Designing a helical minibinder for a Pseudomonas response regulator

A phenylalanine sits at the end of a helix in our target, a response regulator from Pseudomonas, with an arginine on one side and an aspartate on the other. Around it lies a surface that mixes greasy side chains with polar and charged ones. We follow a 65-residue minibinder against this site through a series of script-chosen mutants, comparing each with the current lead, the best design so far. Every structure and binding outcome here is a computed prediction, not a measurement.

Target sequence: MKILIVEDDENKRSQLNSFIEANFPELTVVNAFSIQKGLDHVFDDKIDLIVLDMTLPTYDVTPDEPGGGTNIYGGCDFLSQLDRFDIKTPAIVVTQFEIFGSGSRTMTLEGLRDLLKKEHADNCYGLVYYNASSETWIGELDSLLKSLLEIQGLGEGK

Starting binder: GEAEKERRFARGTQAFRDLAQRIVDAFIRFLEEQGISEGAQKRLVKSLRRAYRVAYIAFRKAMRQ

Predicted starting complex, target first:
């Protein structure tokens, strides 16, 4: 069983990997650092679960290439791509931002939760707030992943 | 080199996904013009998206050759 982590921040990605290794050692982790590479894995591999950051570059950033710029709603774009092909792979969004956008077009974490429920209900099973100085996200992510594994039948044969 | 091949693959696959969505949008408009019920429209659109998934997988393989 494979879990895809789409996250370009090295520290957050390392924390997510360590969490999975410690709490879900039966899962094989696949990492992607951009929307495009994450999607490549979804279509090329059997991905059972997705942990998805909201702010992502379109392409991997390299010394020779800028990566297509950072998209503050890249996670929503990722989910929209799954929807384009009727792919039902479940995802949990894990974000470190409480406020999205600027000026009169700001969105709170609660607003993002409502958006995900309204527009991405087929894939998005939850939104977790990540704070590197706190461990609150661990309990929330653990609970959501256990629920997903049970619902998907991926915990059969435990 | 390998970087150029990856860029071509990434751009080509993204272009396919965008094209597929534009066709789905046109299909929805066509179904609305035909007076197809909302429930039937959803089922027909879902079928088209699944067909595009199959075509897209084949396209990705072709792009890698």
């Amino acid at each position: 069983m494979k879990i895809l982590i789409v996250e370009d921040d090295e520290n957050k990605r390392s924390q997510l990997n360590s969490f999975i290794e410690a709490n879900f050692p039966e899962l094989t982790v696949v990492n992607a650092f951009s929307i495009q590479k994450g999607l490549d894995h979804v279509f090329d591999d059997k991905i059972d679960l997705i942990v998805l950051d909201m702010t992502l570059p379109t392409y991997d950033v390299t010394p020779d290439e800028p990566g297509g710029g950072t998209n503050i709603y890249g996670g929503c774009d990722f989910l929209s791509q799954l929807d384009r092909f009727d792919i039902k792979t479940p995802a949990i969004v894990v974000t470190q931002f409480e406020i999205f956008g600027s000026g009169s077009r700001t969105m709170t974490l609660e607003g993002l939760r409502d958006l995900l429920k309204k527009e991405h209900a087929d894939n998005c099973y939850g939104l977790v707030y990540y704070n590197a100085s706190s461990e609150t996200w661990i309990g929330e992510l653990d609970s959501l992943l256990k629920s997903l594994l049970e619902i998907q039948g991926l915990g059969e044969g435990k | 080199g390998e970087a150029e091949k990856e860029r071509r693959f990434a751009r080509g696959t993204q272009a396919f996904r965008d094209l597929a969505q534009r066709i789905v949008d046109a299909f929805i408009r066509f179904l609305e013009e035909q007076g197809i019920s909302e429930g039937a429209q959803k089922r027909l659109v879902k079928s088209l998206r699944r067909a595009y998934r199959v075509a897209y997988i084949a396209f990705r393989k072709a792009m890698r050759q």

That phenylalanine is the target's F85. The binder's first helix runs past the target's Q36, Y59 and R84, while its second reaches from D86 across F85 and F43 to D40 and D44. Every change below is made in the binder.

1. R17Y alters the first helix, where R17 hydrogen bonds to the target's Q36 and Q81 and lies against Q81 and F85. Predicted binding is much weaker. The mutant has no reliable modelled pose, so we can only suspect that a rigid ring fits poorly where a flexible chain lay.

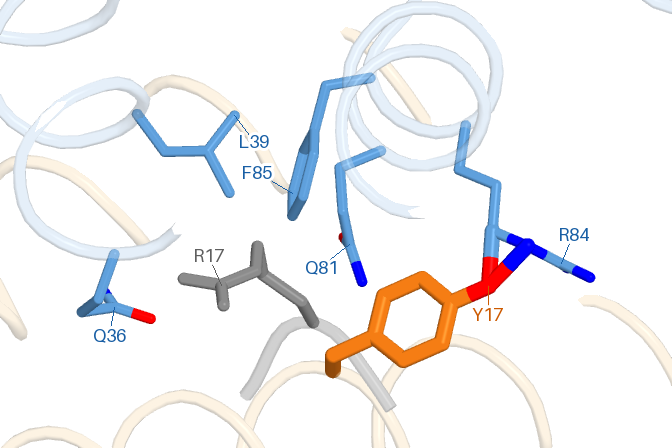
R17Y near the target's Q36, Q81 and F85, with the old side chain in gray, the new one in orange and target residues in blue. Only one of the repeated predictions is pictured each time, with dashes for its possible hydrogen bonds; the text goes by what most predictions agree on, which may be fewer bonds.

2. R17Q puts a shorter, neutral amide in place of the same arginine and its bonds to the target's Q36 and Q81. The predicted loss is large, and the binder's placement is again uncertain. Being able to hydrogen bond is apparently not enough here.

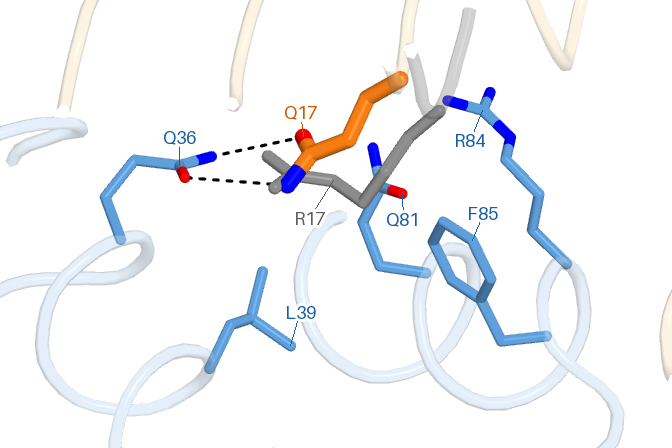
R17Q beside the target's Q36, L39, Q81, R84 and F85.

3. R53I moves to the second helix. R53 hydrogen bonds to the target's backbone at F85 and D86 and rests against F85 and I87. The mutant ranks worse. Isoleucine keeps only the F85 contact, and although new hydrogen bonds to the target's R84 appear elsewhere, the salt bridge from binder D18 to R84 goes. A short, branched hydrocarbon probably suits this exposed backbone poorly.

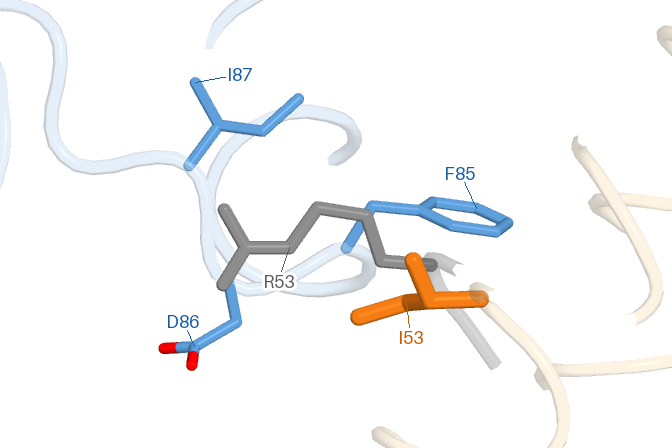
R53I next to the target's F85, D86 and I87.

4. Y56W enlarges a second-helix ring that touches both target phenylalanines, F43 and F85. Predicted affinity decreases sharply. No dependable pose emerges, but tryptophan may simply be too bulky for the space.

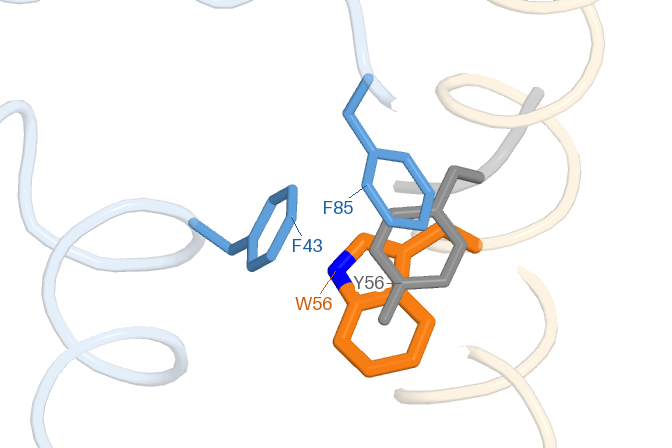
Y56W with the target's F43 and F85.

5. R64Y replaces an arginine near the binder's C-terminus that forms a salt bridge with the target's D44. The modelled interaction gets weaker. Tyrosine finds no lasting partner on the target, which suggests that the charge pair is useful even at the edge of the interface.

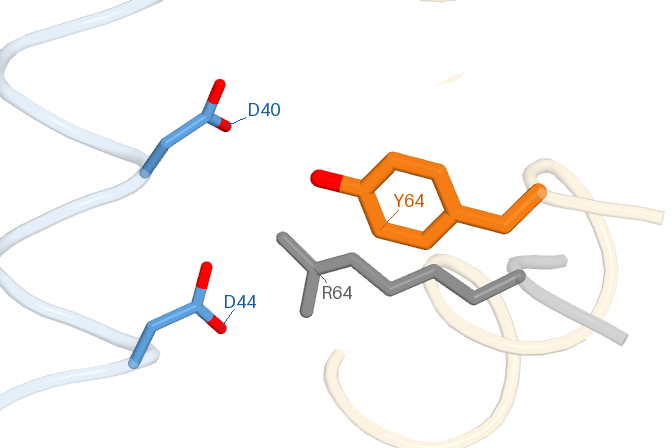
R64Y near the target's D40 and D44.

6. A10N/R17A changes the first helix in two places: A10 touches the target's Q36 and Y59, while R17 meets Q36, Q81 and F85. Predicted binding is about the same, and the lead stays. N10 keeps Y59 and A17 keeps F85, but the helix loses its hydrogen bonds to Q36, Q81 and Y59. So R17 is dispensable in at least this setting. Alanine may be small enough to avoid a poor fit, or N10 may compensate; the contacts don't settle it.

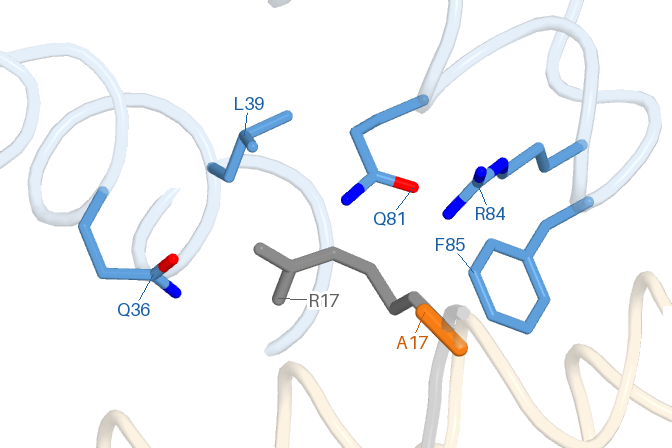
The R17A change with the target's Q36, Q81 and F85.

7. K46Y swaps out a second-helix lysine that lies against the target's D86. The result is a predicted loss, with no trustworthy pose to inspect. A positive side chain is plausibly a better neighbour for aspartate than a neutral ring is.

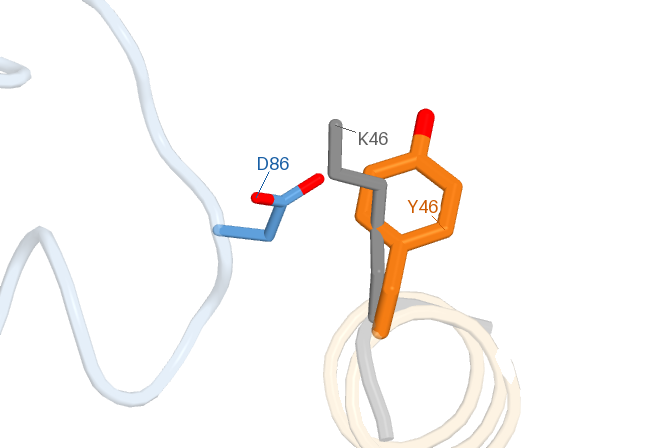
K46Y beside the target's D86.

8. R53W places the largest side chain where arginine bonds to the target's F85 and D86 backbone and touches I87. This mutant ranks far worse. Its position on the target is unresolved, though a broad, stiff ring may be hard to accommodate along that loop.

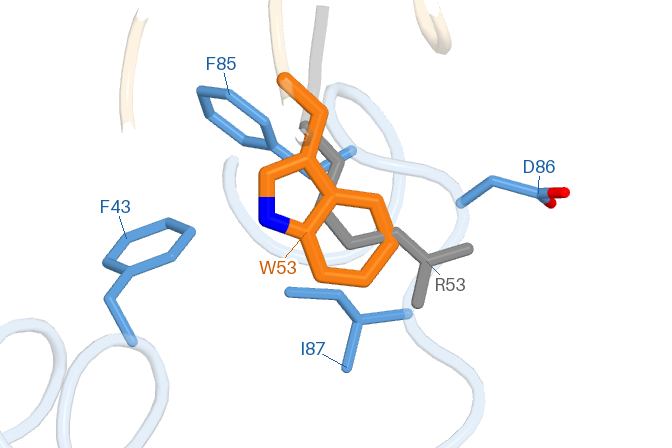
R53W among the target's F43, F85, D86 and I87.

9. R7F/R60F removes an arginine from each helix. R7 pairs with the target's E65, while R60 forms salt bridges with D40 and D44 and leans on F43. Predicted binding is far weaker, and the model cannot place the binder with confidence. Losing charge pairs is a likely cause, but we can't divide the blame between the changes.

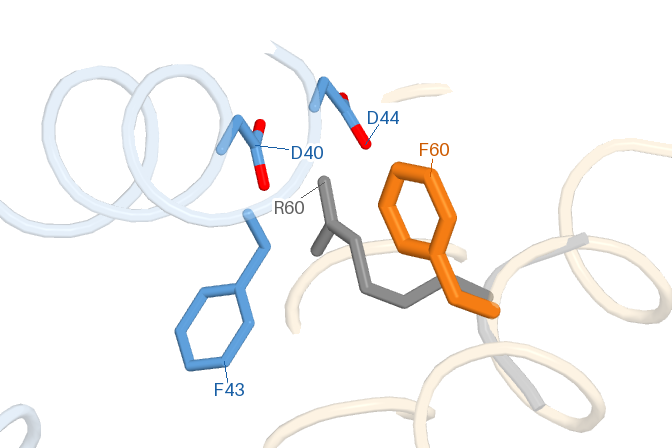
R60F, laid onto the earlier design's pose, with the target's D40, F43 and D44.

10. Y56E puts a negative charge in place of the ring that contacts the target's F43 and F85. The modelled interaction gets much weaker, with no convincing pose. A carboxylate is a poor partner for phenylalanines, and since tryptophan also fares badly, both size and chemistry seem to matter here.

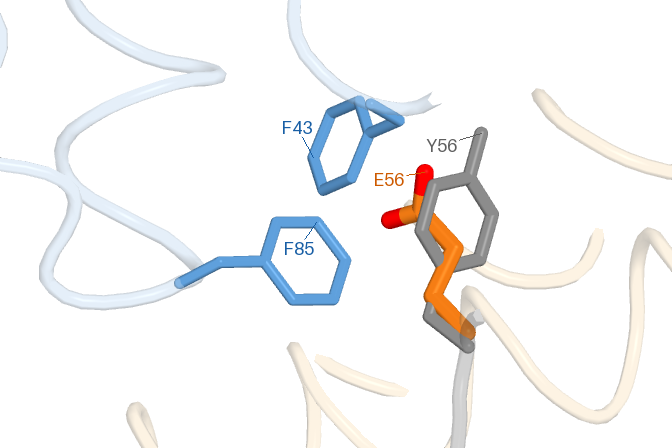
Y56E, laid onto the earlier design's pose, with the target's F43 and F85.

11. Q21E/V24E adds acidic residues to the first helix. Q21 rests against the target's R84, and V24 has no persistent target contact. Predicted affinity increases, making this the current lead. E21 still lies against R84, and E24 just grazes it. Binder Y52 also picks up R84 and R17 reaches the target's L39, although the D18 salt bridge and R17's bond to Q81 are lost. Negative charge near R84 may help, but neither change is tested alone.

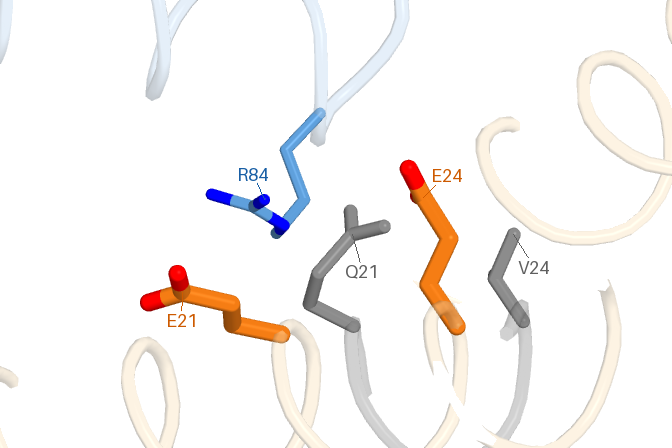
Q21E/V24E around the target's R84.

12. R17N is made on this new lead, where R17 hydrogen bonds to the target's Q36 and touches L39, Q81 and F85. The mutant ranks much worse. Asparagine holds on to F85 alone. Lost reach can't be the whole story, since alanine in A10N/R17A is shorter still. Perhaps a polar amide is awkward beside F85, and asparagine is also a poor helix former.

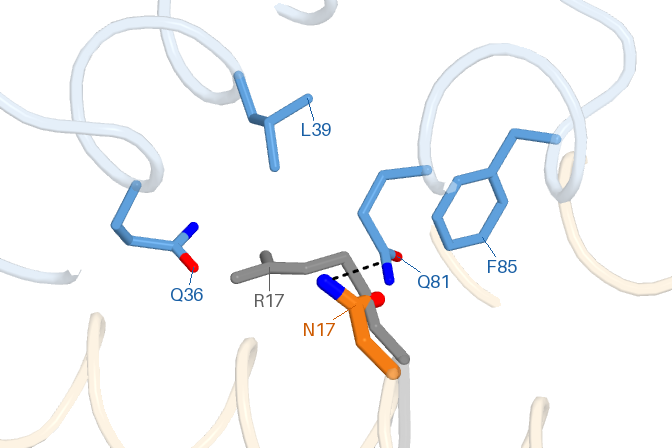
R17N facing the target's Q36, L39, Q81 and F85.

13. R17Y returns, now alongside E21 and E24, replacing the arginine that spans the target's Q36, L39, Q81 and F85. Once more the predicted loss is large. This time there is a pose: tyrosine lies against the target's S80, Q81 and R84, away from Q36 and F85, while binder Y52 loses R84. The ring seems to settle in a different spot, at a neighbour's expense.

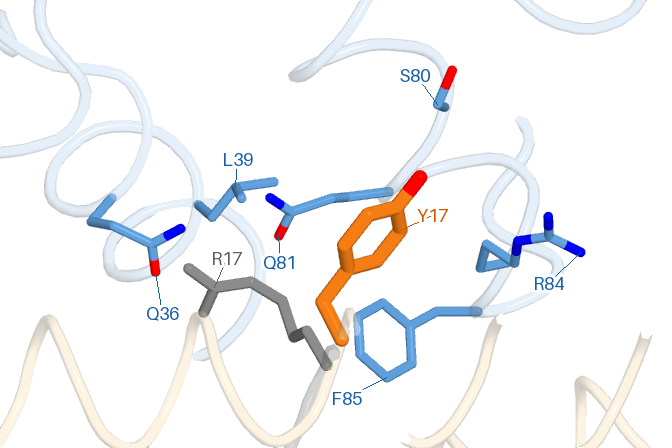
R17Y with the target's Q36, S80, Q81, R84 and F85.

14. T13Q lengthens a first-helix residue that hydrogen bonds to the target's Q36. Predicted binding is stronger, and the change joins the lead. Glutamine keeps that bond, lies against Q36 and also bonds to D40, so its extra reach is the likely benefit. Elsewhere, binder I57 gains contact with the target's F43, while A10 loses Q36 and F16 loses F85.

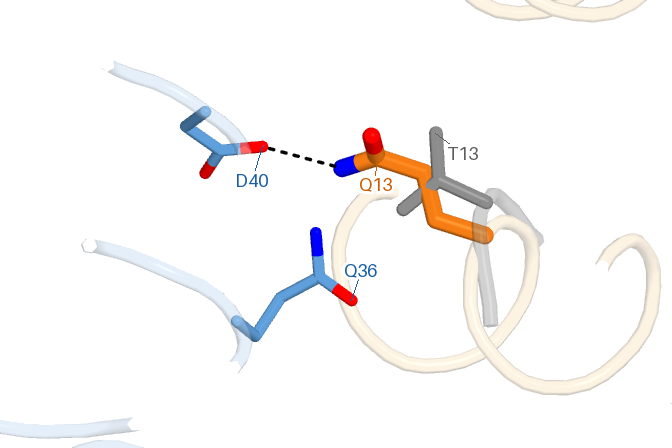
T13Q with the target's Q36 and D40.

15. Y52F removes the hydroxyl from a second-helix ring that sits against the target's R84 and F85. The modelled interaction gets stronger, so F52 is carried forward. The ring keeps both partners, binder F16 regains F85 and A20 meets R84, though R49 loses a backbone bond to the target's D83 and R53 loses I87. Dropping the hydroxyl may let the helices nestle more closely around R84 and F85.

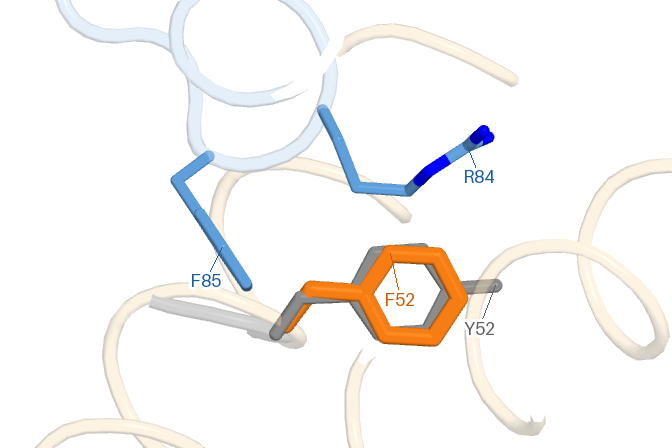
Y52F against the target's R84 and F85.

16. R53F replaces an arginine whose only steady contact in the current lead is the target's F85. Predicted affinity decreases. Phenylalanine actually touches more of the target, reaching F43, F85 and I87, so the contacts don't explain the loss. Together with isoleucine and tryptophan, it suggests that this position disfavors hydrophobic side chains.

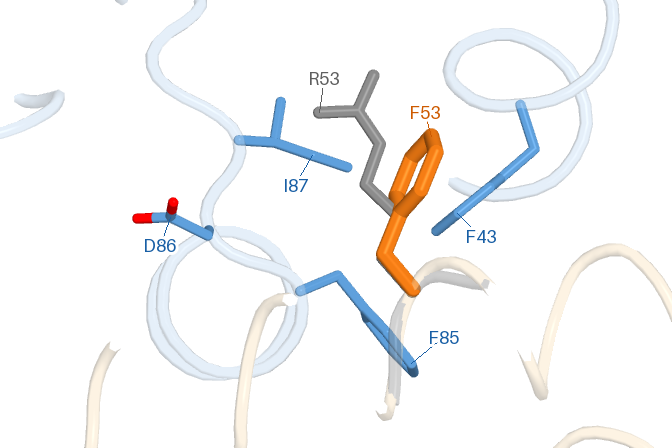
R53F with the target's F43, F85, D86 and I87.

17. R53Q offers the target's F85 a neutral amide in place of that same arginine. It ranks about level with the lead and is not kept. Glutamine lies against F85 and hydrogen bonds to its backbone. A flexible chain with a polar tip appears to be enough, with or without charge.

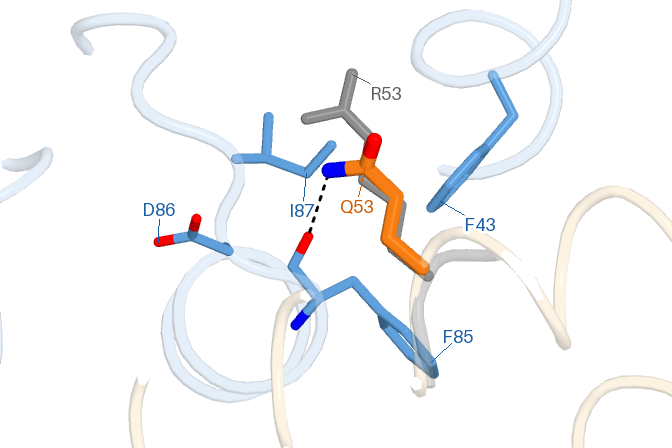
R53Q near the target's F43, F85, D86 and I87.

18. E21Y exchanges the first-helix glutamate resting on the target's R84 for an aromatic ring. Predicted binding is essentially unchanged, and the lead keeps E21. Tyrosine rests on R84 too, suggesting that this position needs no negative charge, at least with E24 nearby.

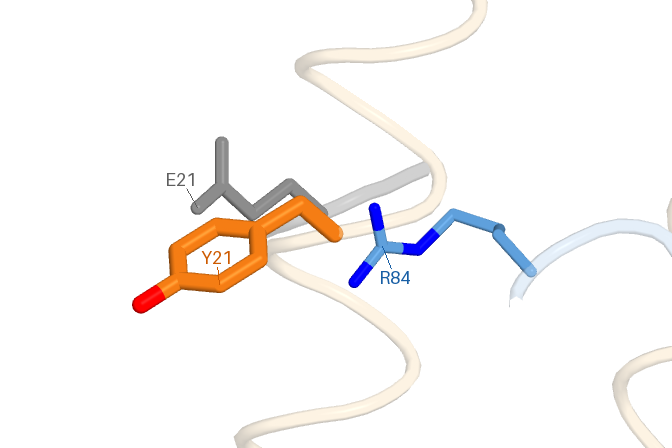
E21Y beside the target's R84.

The best design overall is T13Q/Q21E/V24E/Y52F. It ranks far better than the start, and its interface is predicted with confidence, including a salt bridge between binder E24 and the target's R84.

Final binder: GEAEKERRFARGQQAFRDLAERIEDAFIRFLEEQGISEGAQKRLVKSLRRAFRVAYIAFRKAMRQ

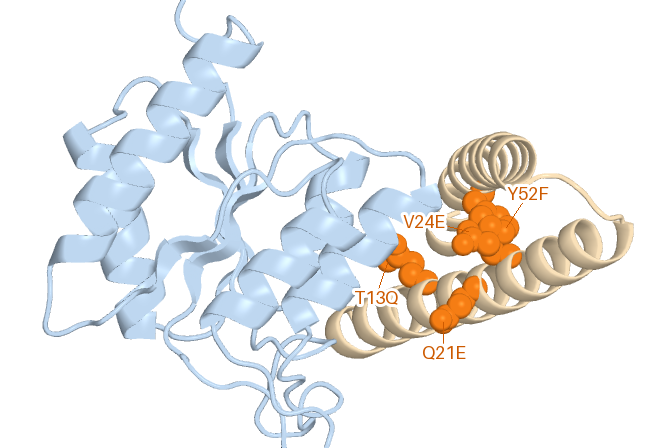
The final complex, with the target in pale blue, the binder in pale orange and the side chains that differ from the start as orange spheres.

So what does this target want? The predictions favor covering its F85 and F43 with aromatic rings of moderate size. Binder F16, F52 and Y56 gather around F85, while Y56 and I57 meet F43. Phenylalanine is preferred to tyrosine at binder position 52, and tyrosine to either tryptophan or glutamate at 56.

Beside that core, the predictions favor long, flexible, polar side chains. Glutamine at binder position 13 links the target's Q36 and D40, and position 53 takes arginine or glutamine. Arginine is the safest choice at 17, where tyrosine, glutamine and asparagine bring large predicted losses and alanine is tolerated in its one test, alongside A10N.

At the rim, they favor matching charges: binder R7 and R11 for the target's E65, K46 and R50 for D86, and R60 and R64 for D40 and D44, though only K46 and R64 are tested singly. The target's R84 is well served by glutamates at binder positions 21 and 24, with tyrosine also acceptable at 21. The main thing to avoid is trading the interface's arginines and lysines for hydrophobic or aromatic residues. Every such mutant here has weaker predicted binding, even when the new side chain touches more of the target.